A review of antibody edits against FabZ

An arginine on a strand of FabZ, the 3-hydroxyacyl-[acyl-carrier-protein] dehydratase of bacterial fatty acid synthesis, stood out at this site, meeting a run of light-chain aspartates in the starting antibody Fv. All structures and binding outcomes here were model predictions, and experiments might show something different.

Target sequence: MSKVMLDSTAIQKIIPHRYPMLLIDRVEELVPGEMAVAKRNVTINEAVFNGHFPNNPVLPGALIVESLAQTGAVALLSQEDFKGKTAYFGGIESAEFRKVVRPGDTMRLEVHLEKVRGHIGLGKGVATVDGKRACTAELTFFID

Starting design: VH: EVTLKESGPALVKPTQTLTLTCTFSGFSLVYSSPHVGWIRQPPGKALEWLANIDGDDDKHYNPSLKNRLTISKDTSKNQVVLTMTNMDPVDTATYYCARIEYGVFGVWGQGTMVTVSS VL: DIQMTQSPSSLSASVGDRVTITCLASEDIDDDLAWYQQKPGKAPKLLIYAAKILHSGVPSRFSGSGSGTDYTLTISSLQPEDFATYYCQQSYENPLTFGGGTKVEIK

Folding the sequences together gives this model.
Amino acid sequence: MSKVMLDSTAIQKIIPHRYPMLLIDRVEELVPGEMAVAKRNVTINEAVFNGHFPNNPVLPGALIVESLAQTGAVALLSQEDFKGKTAYFGGIESAEFRKVVRPGDTMRLEVHLEKVRGHIGLGKGVATVDGKRACTAELTFFID
Amino acid sequence: EVTLKESGPALVKPTQTLTLTCTFSGFSLVYSSPHVGWIRQPPGKALEWLANIDGDDDKHYNPSLKNRLTISKDTSKNQVVLTMTNMDPVDTATYYCARIEYGVFGVWGQGTMVTVSS
Amino acid sequence: DIQMTQSPSSLSASVGDRVTITCLASEDIDDDLAWYQQKPGKAPKLLIYAAKILHSGVPSRFSGSGSGTDYTLTISSLQPEDFATYYCQQSYENPLTFGGGTKVEIK
Repeated sequence: MSKVMLDSTAIQKIIPHRYPMLLIDRVEELVPGEMAVAKRNVTINEAVFNGHFPNNPVLPGALIVESLAQTGAVALLSQEDFKGKTAYFGGIESAEFRKVVRPGDTMRLEVHLEKVRGHIGLGKGVATVDGKRACTAELTFFID
Repeated sequence: EVTLKESGPALVKPTQTLTLTCTFSGFSLVYSSPHVGWIRQPPGKALEWLANIDGDDDKHYNPSLKNRLTISKDTSKNQVVLTMTNMDPVDTATYYCARIEYGVFGVWGQGTMVTVSS
Repeated sequence: DIQMTQSPSSLSASVGDRVTITCLASEDIDDDLAWYQQKPGKAPKLLIYAAKILHSGVPSRFSGSGSGTDYTLTISSLQPEDFATYYCQQSYENPLTFGGGTKVEIK
């Protein structure tokens, strides 16, 4: 019995992101406070490809990192204790890009939360396309 | 946190089918469709990958064993099941299930020893 | 299939020693390499993924390096709890394959 855990409507009940900044399409794995796995389908009709780049559509690395951040936010804000709170970017401690992502690709976005100390959380994320790493990142979240 | 536990018979006769169950104890309660793999280790020998099942129910098998293996998932019970047909004494091993994290085996069960003999 | 060759098969060391273990892949695996620690009678424990990234909770004395086909696990100052068997594993392509193991013993 293969089932999608959270569709786009369900995601919007957990994180405040909306069009055009909601970047994850579904969540396939979720352990609140610990980890999430999301999917993002990259399509040619996204406005960013008008400018990035003409005749060479490439998903900006910053949007890969944002997609990972939203995945981490789902893991964080799905906890009962964080109901009504907002997670903000605290920092990008590291990011490495190994594969260009283009329209037609589906990203698998996996983020594990490693520690929360007061108002600051740390997460590690990996984005893959067809099983190959496109991005690894270490992110900090500020929780308000 | 999330833990995994293998269950199944300790002793199987040659030619019989082995069925192993991996049960998750996550307490998250919510909606997990885990990415899971099975690995075995014969006594005193190296680890051997058997099969994976991902969150979309895509299945991948070690091709050396692919006609003998079936992996399936019951997400409502937080269980993954591995079936291996036509067991032989060379299949005697400890069988592990593991949660796949970042494409590798991040959390392992304790393992269950399966002995194949008459 | 990608074969993983570990060396040495065993080594003896003292607490405080710097230990290195080598893993060779039969073809380029693009840093898709993990290291595991296994103590007798226990399941393996993930130490490092993507060749160099420490798994959560792993002490900083463990580090991974290398690229292409040649990878190394280093323990900068061996502790009593580090005596175990270590395995590398490639995750670049199926079938997933493991090295033969390196047993680290107390001298």

Binder residues carry HC for the heavy chain or LC for the light chain, and all others belong to the target. Numbering is sequential along each chain.

HC H35N + HC E101L ranked far worse than the start. HC H35 had made a backbone hydrogen bond with E29, which the shorter asparagine only grazed. The leucine still rested against H112, but nearby HC Y102 lost its packing on E110 and its hydrogen bond to the K124 backbone, and HC R99 left M35. Either edit could have caused the loosening.

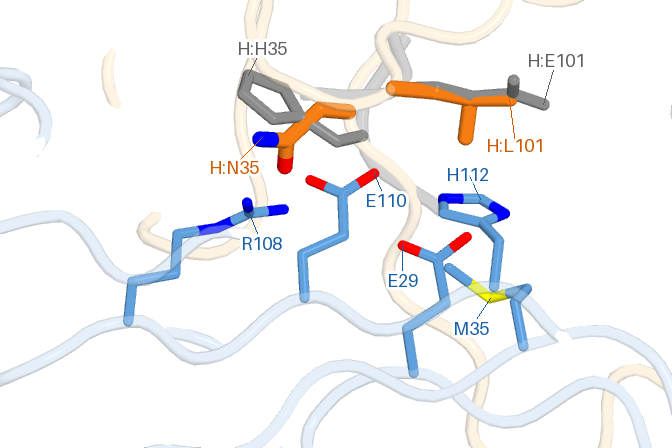
HC E101L and HC H35N, with old side chains in gray, new ones in orange, and target E29, M35, R108, E110 and H112 in blue. In every panel, a dashed line is a polar contact in that particular model; a bond that most other predictions lack is treated as absent in the text.

HC S32I + HC Y102F ranked better and became the running best. Lacking a hydroxyl, the phenylalanine gave up the bond to the K124 backbone, yet kept its seat on E110, H112, K124 and V126 and added G125. The isoleucine brushed L30 as the serine had, and HC R99 came off M35. A snugger ring fit was a plausible reason, though the edits were not separated.

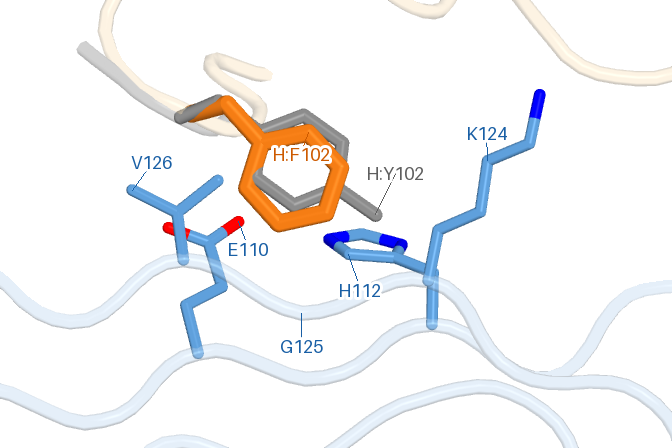
HC Y102F beside target E110, H112, K124, G125 and V126.

With HC D57E + LC H55W, the design ranked worse. Neither acid at HC 57 held a steady contact, and the tryptophan merely skimmed H112. HC D56 lost its salt bridge to K39, perhaps because its longer neighbor disturbed the loop.

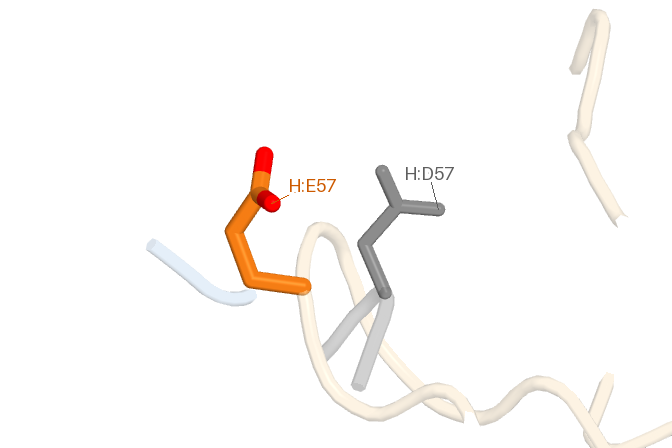
HC D57E, with the old binder laid onto the new pose and no target residue near enough to draw.

The candidate HC D57Q + HC R99I ranked far worse. In the running best HC R99 paired with E34, whereas the short, uncharged isoleucine found no partner. HC 57 remained out of contact, while HC D56 parted from K39 and LC A50 from R133. Removing a positive charge beside an acidic strand probably contributed.

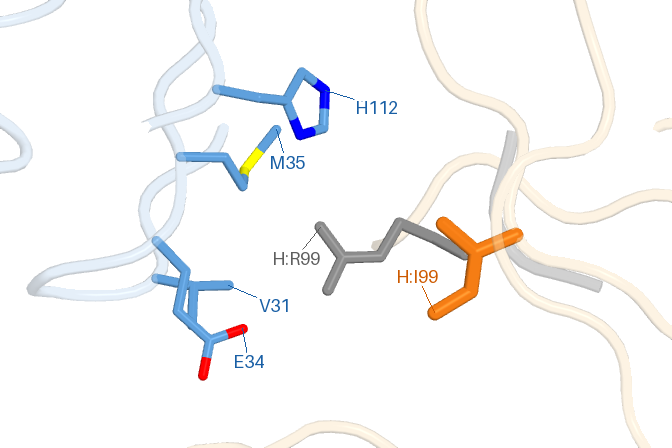
HC R99I near target V31, E34, M35 and H112.

HC E101L + HC F102Q also ranked far worse. The glutamine preserved the backbone hydrogen bond with E110 and lay against H112 and V126, but lost the ring's packing on E110, K124 and G125. The leucine stayed on H112 and removed a like-charge approach to E34, and HC R99 gained a bridge to E29. Those electrostatic gains apparently could not make up for the missing ring.

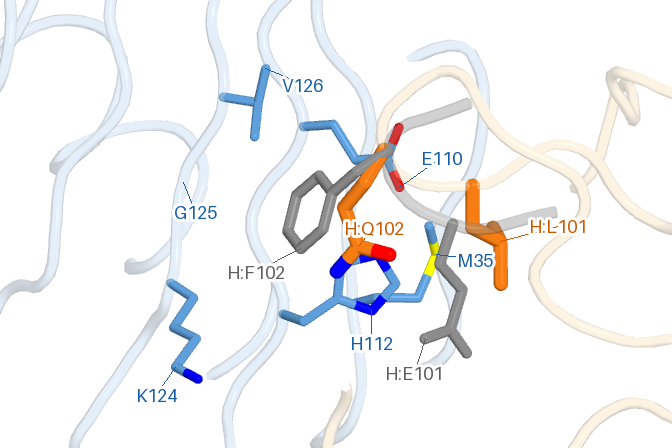
HC F102Q and HC E101L with target M35, E110, H112, K124, G125 and V126.

HC R99F + LC D32E gave a candidate that ranked far worse. Phenylalanine surrendered the salt bridge to E34 and made no steady contact in return. The longer LC glutamate still paired with R133, but LC D30 lost its backbone hydrogen bond there. HC V2 also left V31, and HC D56 left K39. The lost charge at HC 99 was again a suspect, although both chains were disturbed.

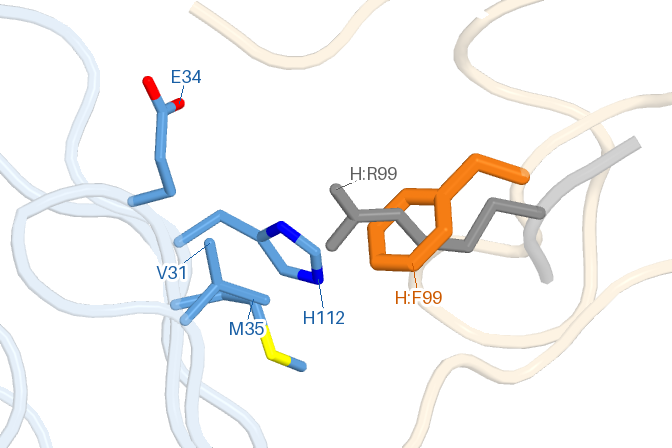
HC R99F alongside target V31, E34, M35 and H112.

HC I32S + HC F102Q ranked far worse, and the binder could not be placed reliably, leaving no new contacts to read. Since serine had been tolerated in the starting design, the loss of the aromatic ring was the likelier cause.

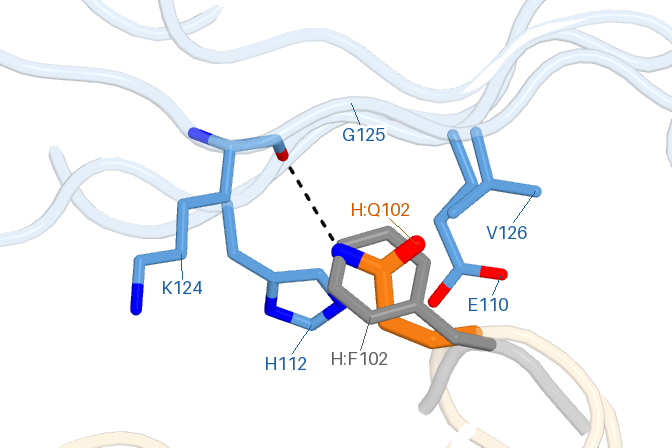
HC F102Q with target E110, H112, K124, G125 and V126.

HC S33T + HC H35F ranked worse than the running best. The phenylalanine leaned on R108, where histidine had only brushed E29 and R108. The threonine retained a faint touch on E29 but none on E28. These small changes did not explain the decline.

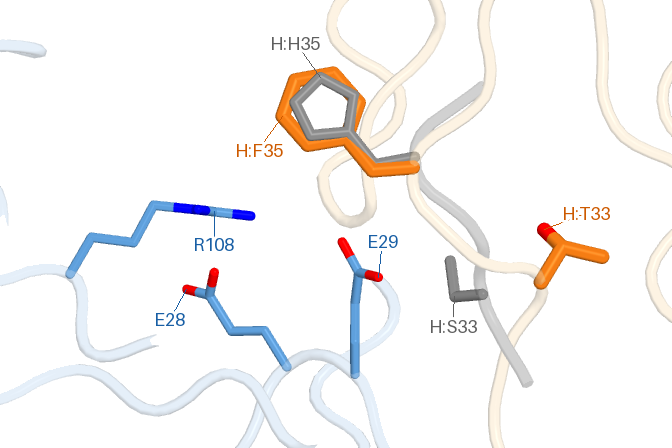
HC H35F and HC S33T near target E28, E29 and R108.

The combination HC F102Y + LC D32Y + LC I53W ranked worse. HC Y102 regained the bond to the K124 backbone with its packing intact, and the tryptophan extended from T136 to E138. LC Y32 exchanged the salt bridge with R133 for packing on K132 and R133 and a bond to the R133 backbone, while LC D31 stopped packing on R98. The lost charge pair may have outweighed the added surface, but no edit was isolated.

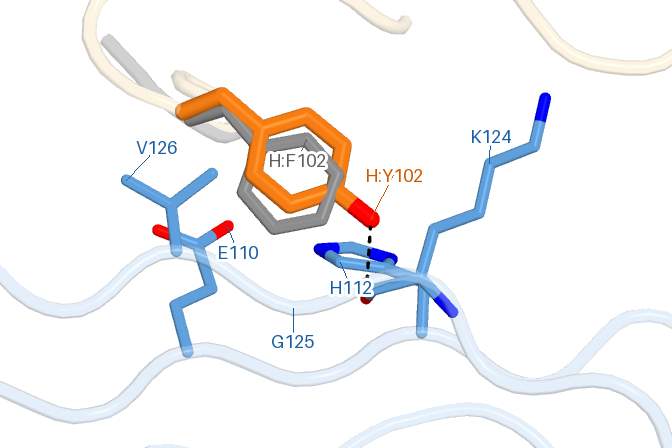
HC F102Y among target E110, H112, K124, G125 and V126.

HC I32S + HC R99K + LC P95V ranked better, and all three were carried forward alongside HC F102. Lysine kept the positive charge and paired with E29 instead of E34. The restored serine lightly touched K3, M5 and E28 instead of L30, and LC 95 had no steady contact before or after. The new pairing might have suited the loop, though indirect effects of the other edits remained possible.

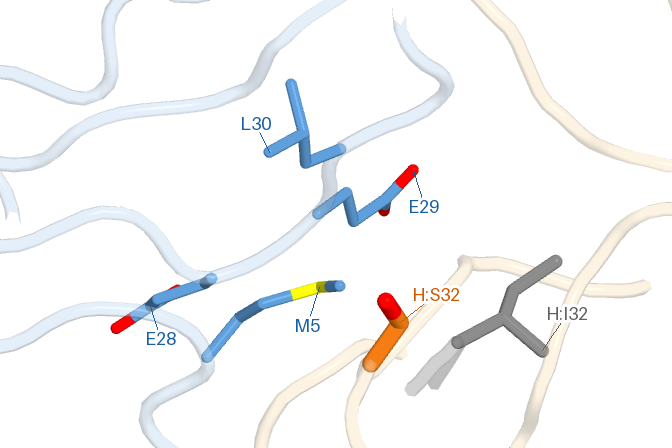
HC I32S with target M5, E28, E29 and L30, the old binder laid onto the new pose.

Against this running best, HC V30W + HC S33R ranked worse. HC S33 had formed a backbone-to-backbone hydrogen bond with E28. Arginine replaced it with a salt bridge and packing on E28 and M5, but came close to the like-charged R26. The tryptophan lost the valine's slight touch on K3. Repulsion and the lost backbone bond may have cost more than the bridge returned.

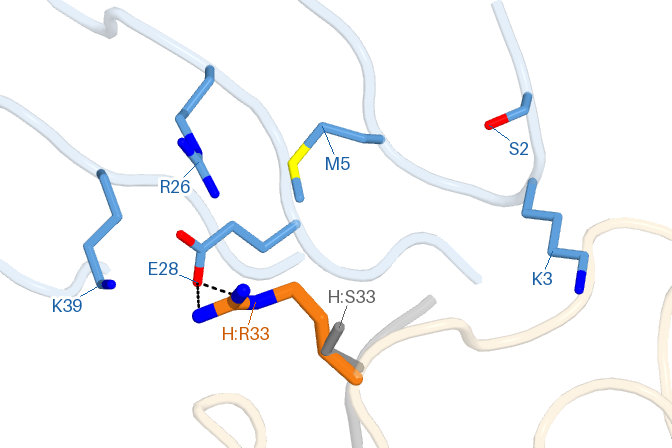
HC S33R beside target S2, K3, M5, R26, E28 and K39.

HC G55Q + LC I53W ranked better and took over as the running best. Where isoleucine had rested on T136 alone, the broad indole spread over S94, E96, T136, A137 and E138. The glutamine added only glancing contacts with M1, S2, E28 and R108. HC S32 also settled against E29, and LC S56 gained a hydrogen bond to E114. Wider coverage of the strands seemed the likeliest benefit, although the same tryptophan had covered less in an earlier, worse-ranked combination.

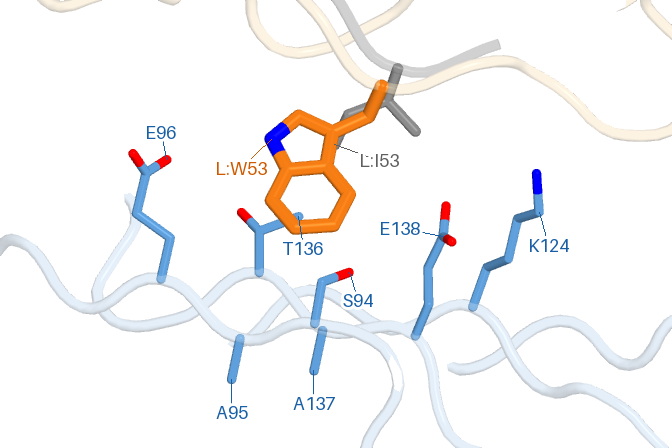
LC I53W with target S94, A95, E96, K124, T136, A137 and E138.

With HC Y31F + HC F102K, the candidate ranked far worse and yielded no trustworthy pose. HC Y31 had been marginal, skimming K3, M5 and E28, whereas HC F102 had been closely packed. Replacing that ring with a flexible positive side chain next to K124 was probably the greater harm.

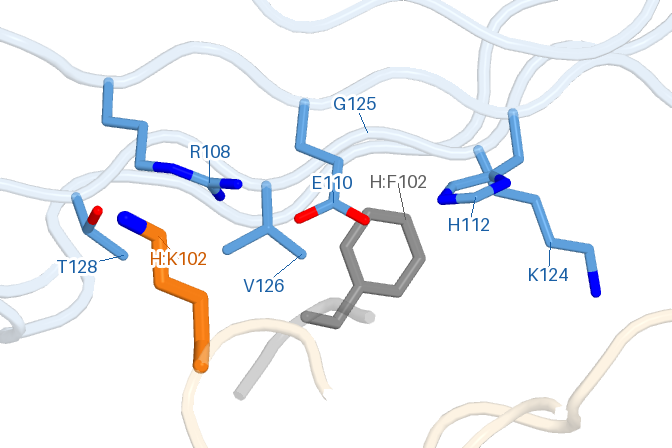
HC F102K laid onto the earlier design's pose, with target R108, E110, H112, K124, G125, V126 and T128.

HC S32D + LC K52F ranked far worse. The aspartate left the serine's place against E29, plausibly through repulsion, and only grazed V4. The phenylalanine abolished the salt bridge from LC K52 to E96. Hydrogen bonds from HC L29 to K3 and HC D56 to S2 also disappeared, and new links from HC Q55 to E29 and HC D56 to K39 did not rescue the design.

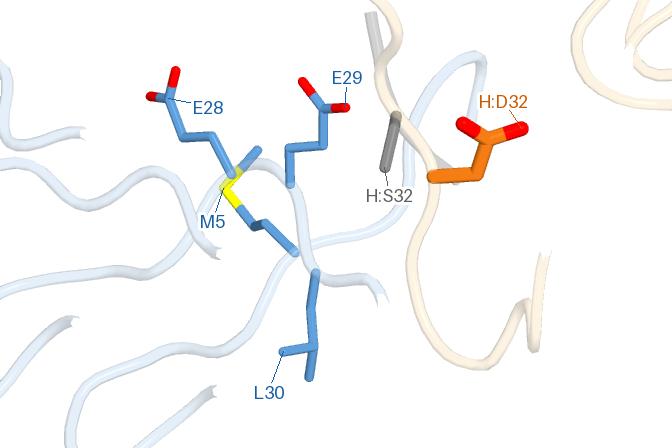
HC S32D near target M5, E28, E29 and L30.

HC S33Q + HC D56V + HC E101W ranked far worse. Valine could not keep the aspartate's hydrogen bonds to S2, the glutamine made only faint contacts, and the tryptophan rested on H112 as the glutamate had. The pose shifted, pulling HC F27, HC L29 and HC S32 off V31, K3 and E29, respectively. Lost polar bonds or added bulk could each have been responsible.

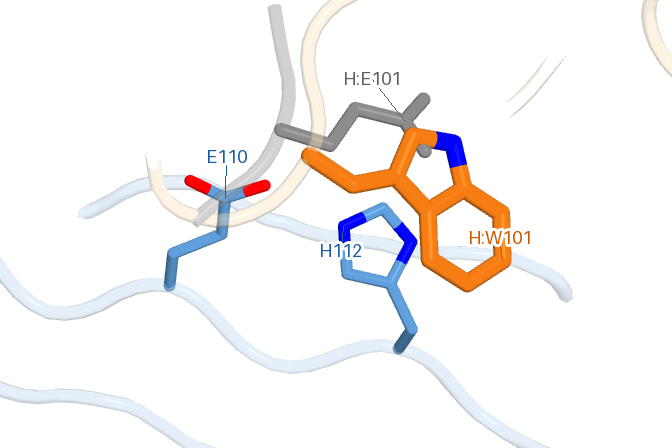
HC E101W beside target E110 and H112.

The overall best carried HC G55Q + HC R99K + HC Y102F + LC I53W + LC P95V. It ranked far better than the start, with a confidently predicted interface.

Final design: VH: EVTLKESGPALVKPTQTLTLTCTFSGFSLVYSSPHVGWIRQPPGKALEWLANIDQDDDKHYNPSLKNRLTISKDTSKNQVVLTMTNMDPVDTATYYCAKIEFGVFGVWGQGTMVTVSS VL: DIQMTQSPSSLSASVGDRVTITCLASEDIDDDLAWYQQKPGKAPKLLIYAAKWLHSGVPSRFSGSGSGTDYTLTISSLQPEDFATYYCQQSYENVLTFGGGTKVEIK

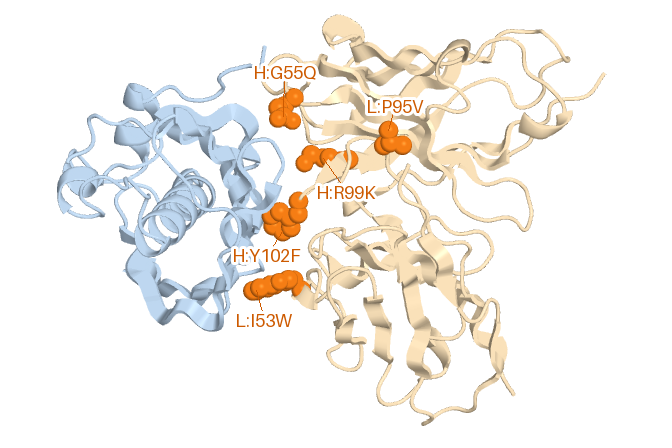
The whole final complex, with the target in pale blue, the binder in pale orange, and side chains that differ from the start as orange spheres.

The predictions favored aromatic rings lying on the target's strands, flanked by complementary charges. That meant phenylalanine at HC 102, over E110, H112 and K124 to V126, and probably tryptophan at LC 53, around T136. They favored a positive residue at HC 99, with lysine facing E29 in the best design. They also favored keeping LC K52 opposite E96, the aspartates at LC 30 to 32 beside R98 and R133, small serines at HC 32 and 33, and HC D56 bonded to S2. Candidates ranked worse when they carried glutamine or lysine at HC 102, a hydrophobic residue at HC 99 or 101, a replacement for HC H35 or LC D32, or a new like charge near R26 or E29. Because edits always came in groups, each preference remained an inference, best supported at HC 102 and HC 99.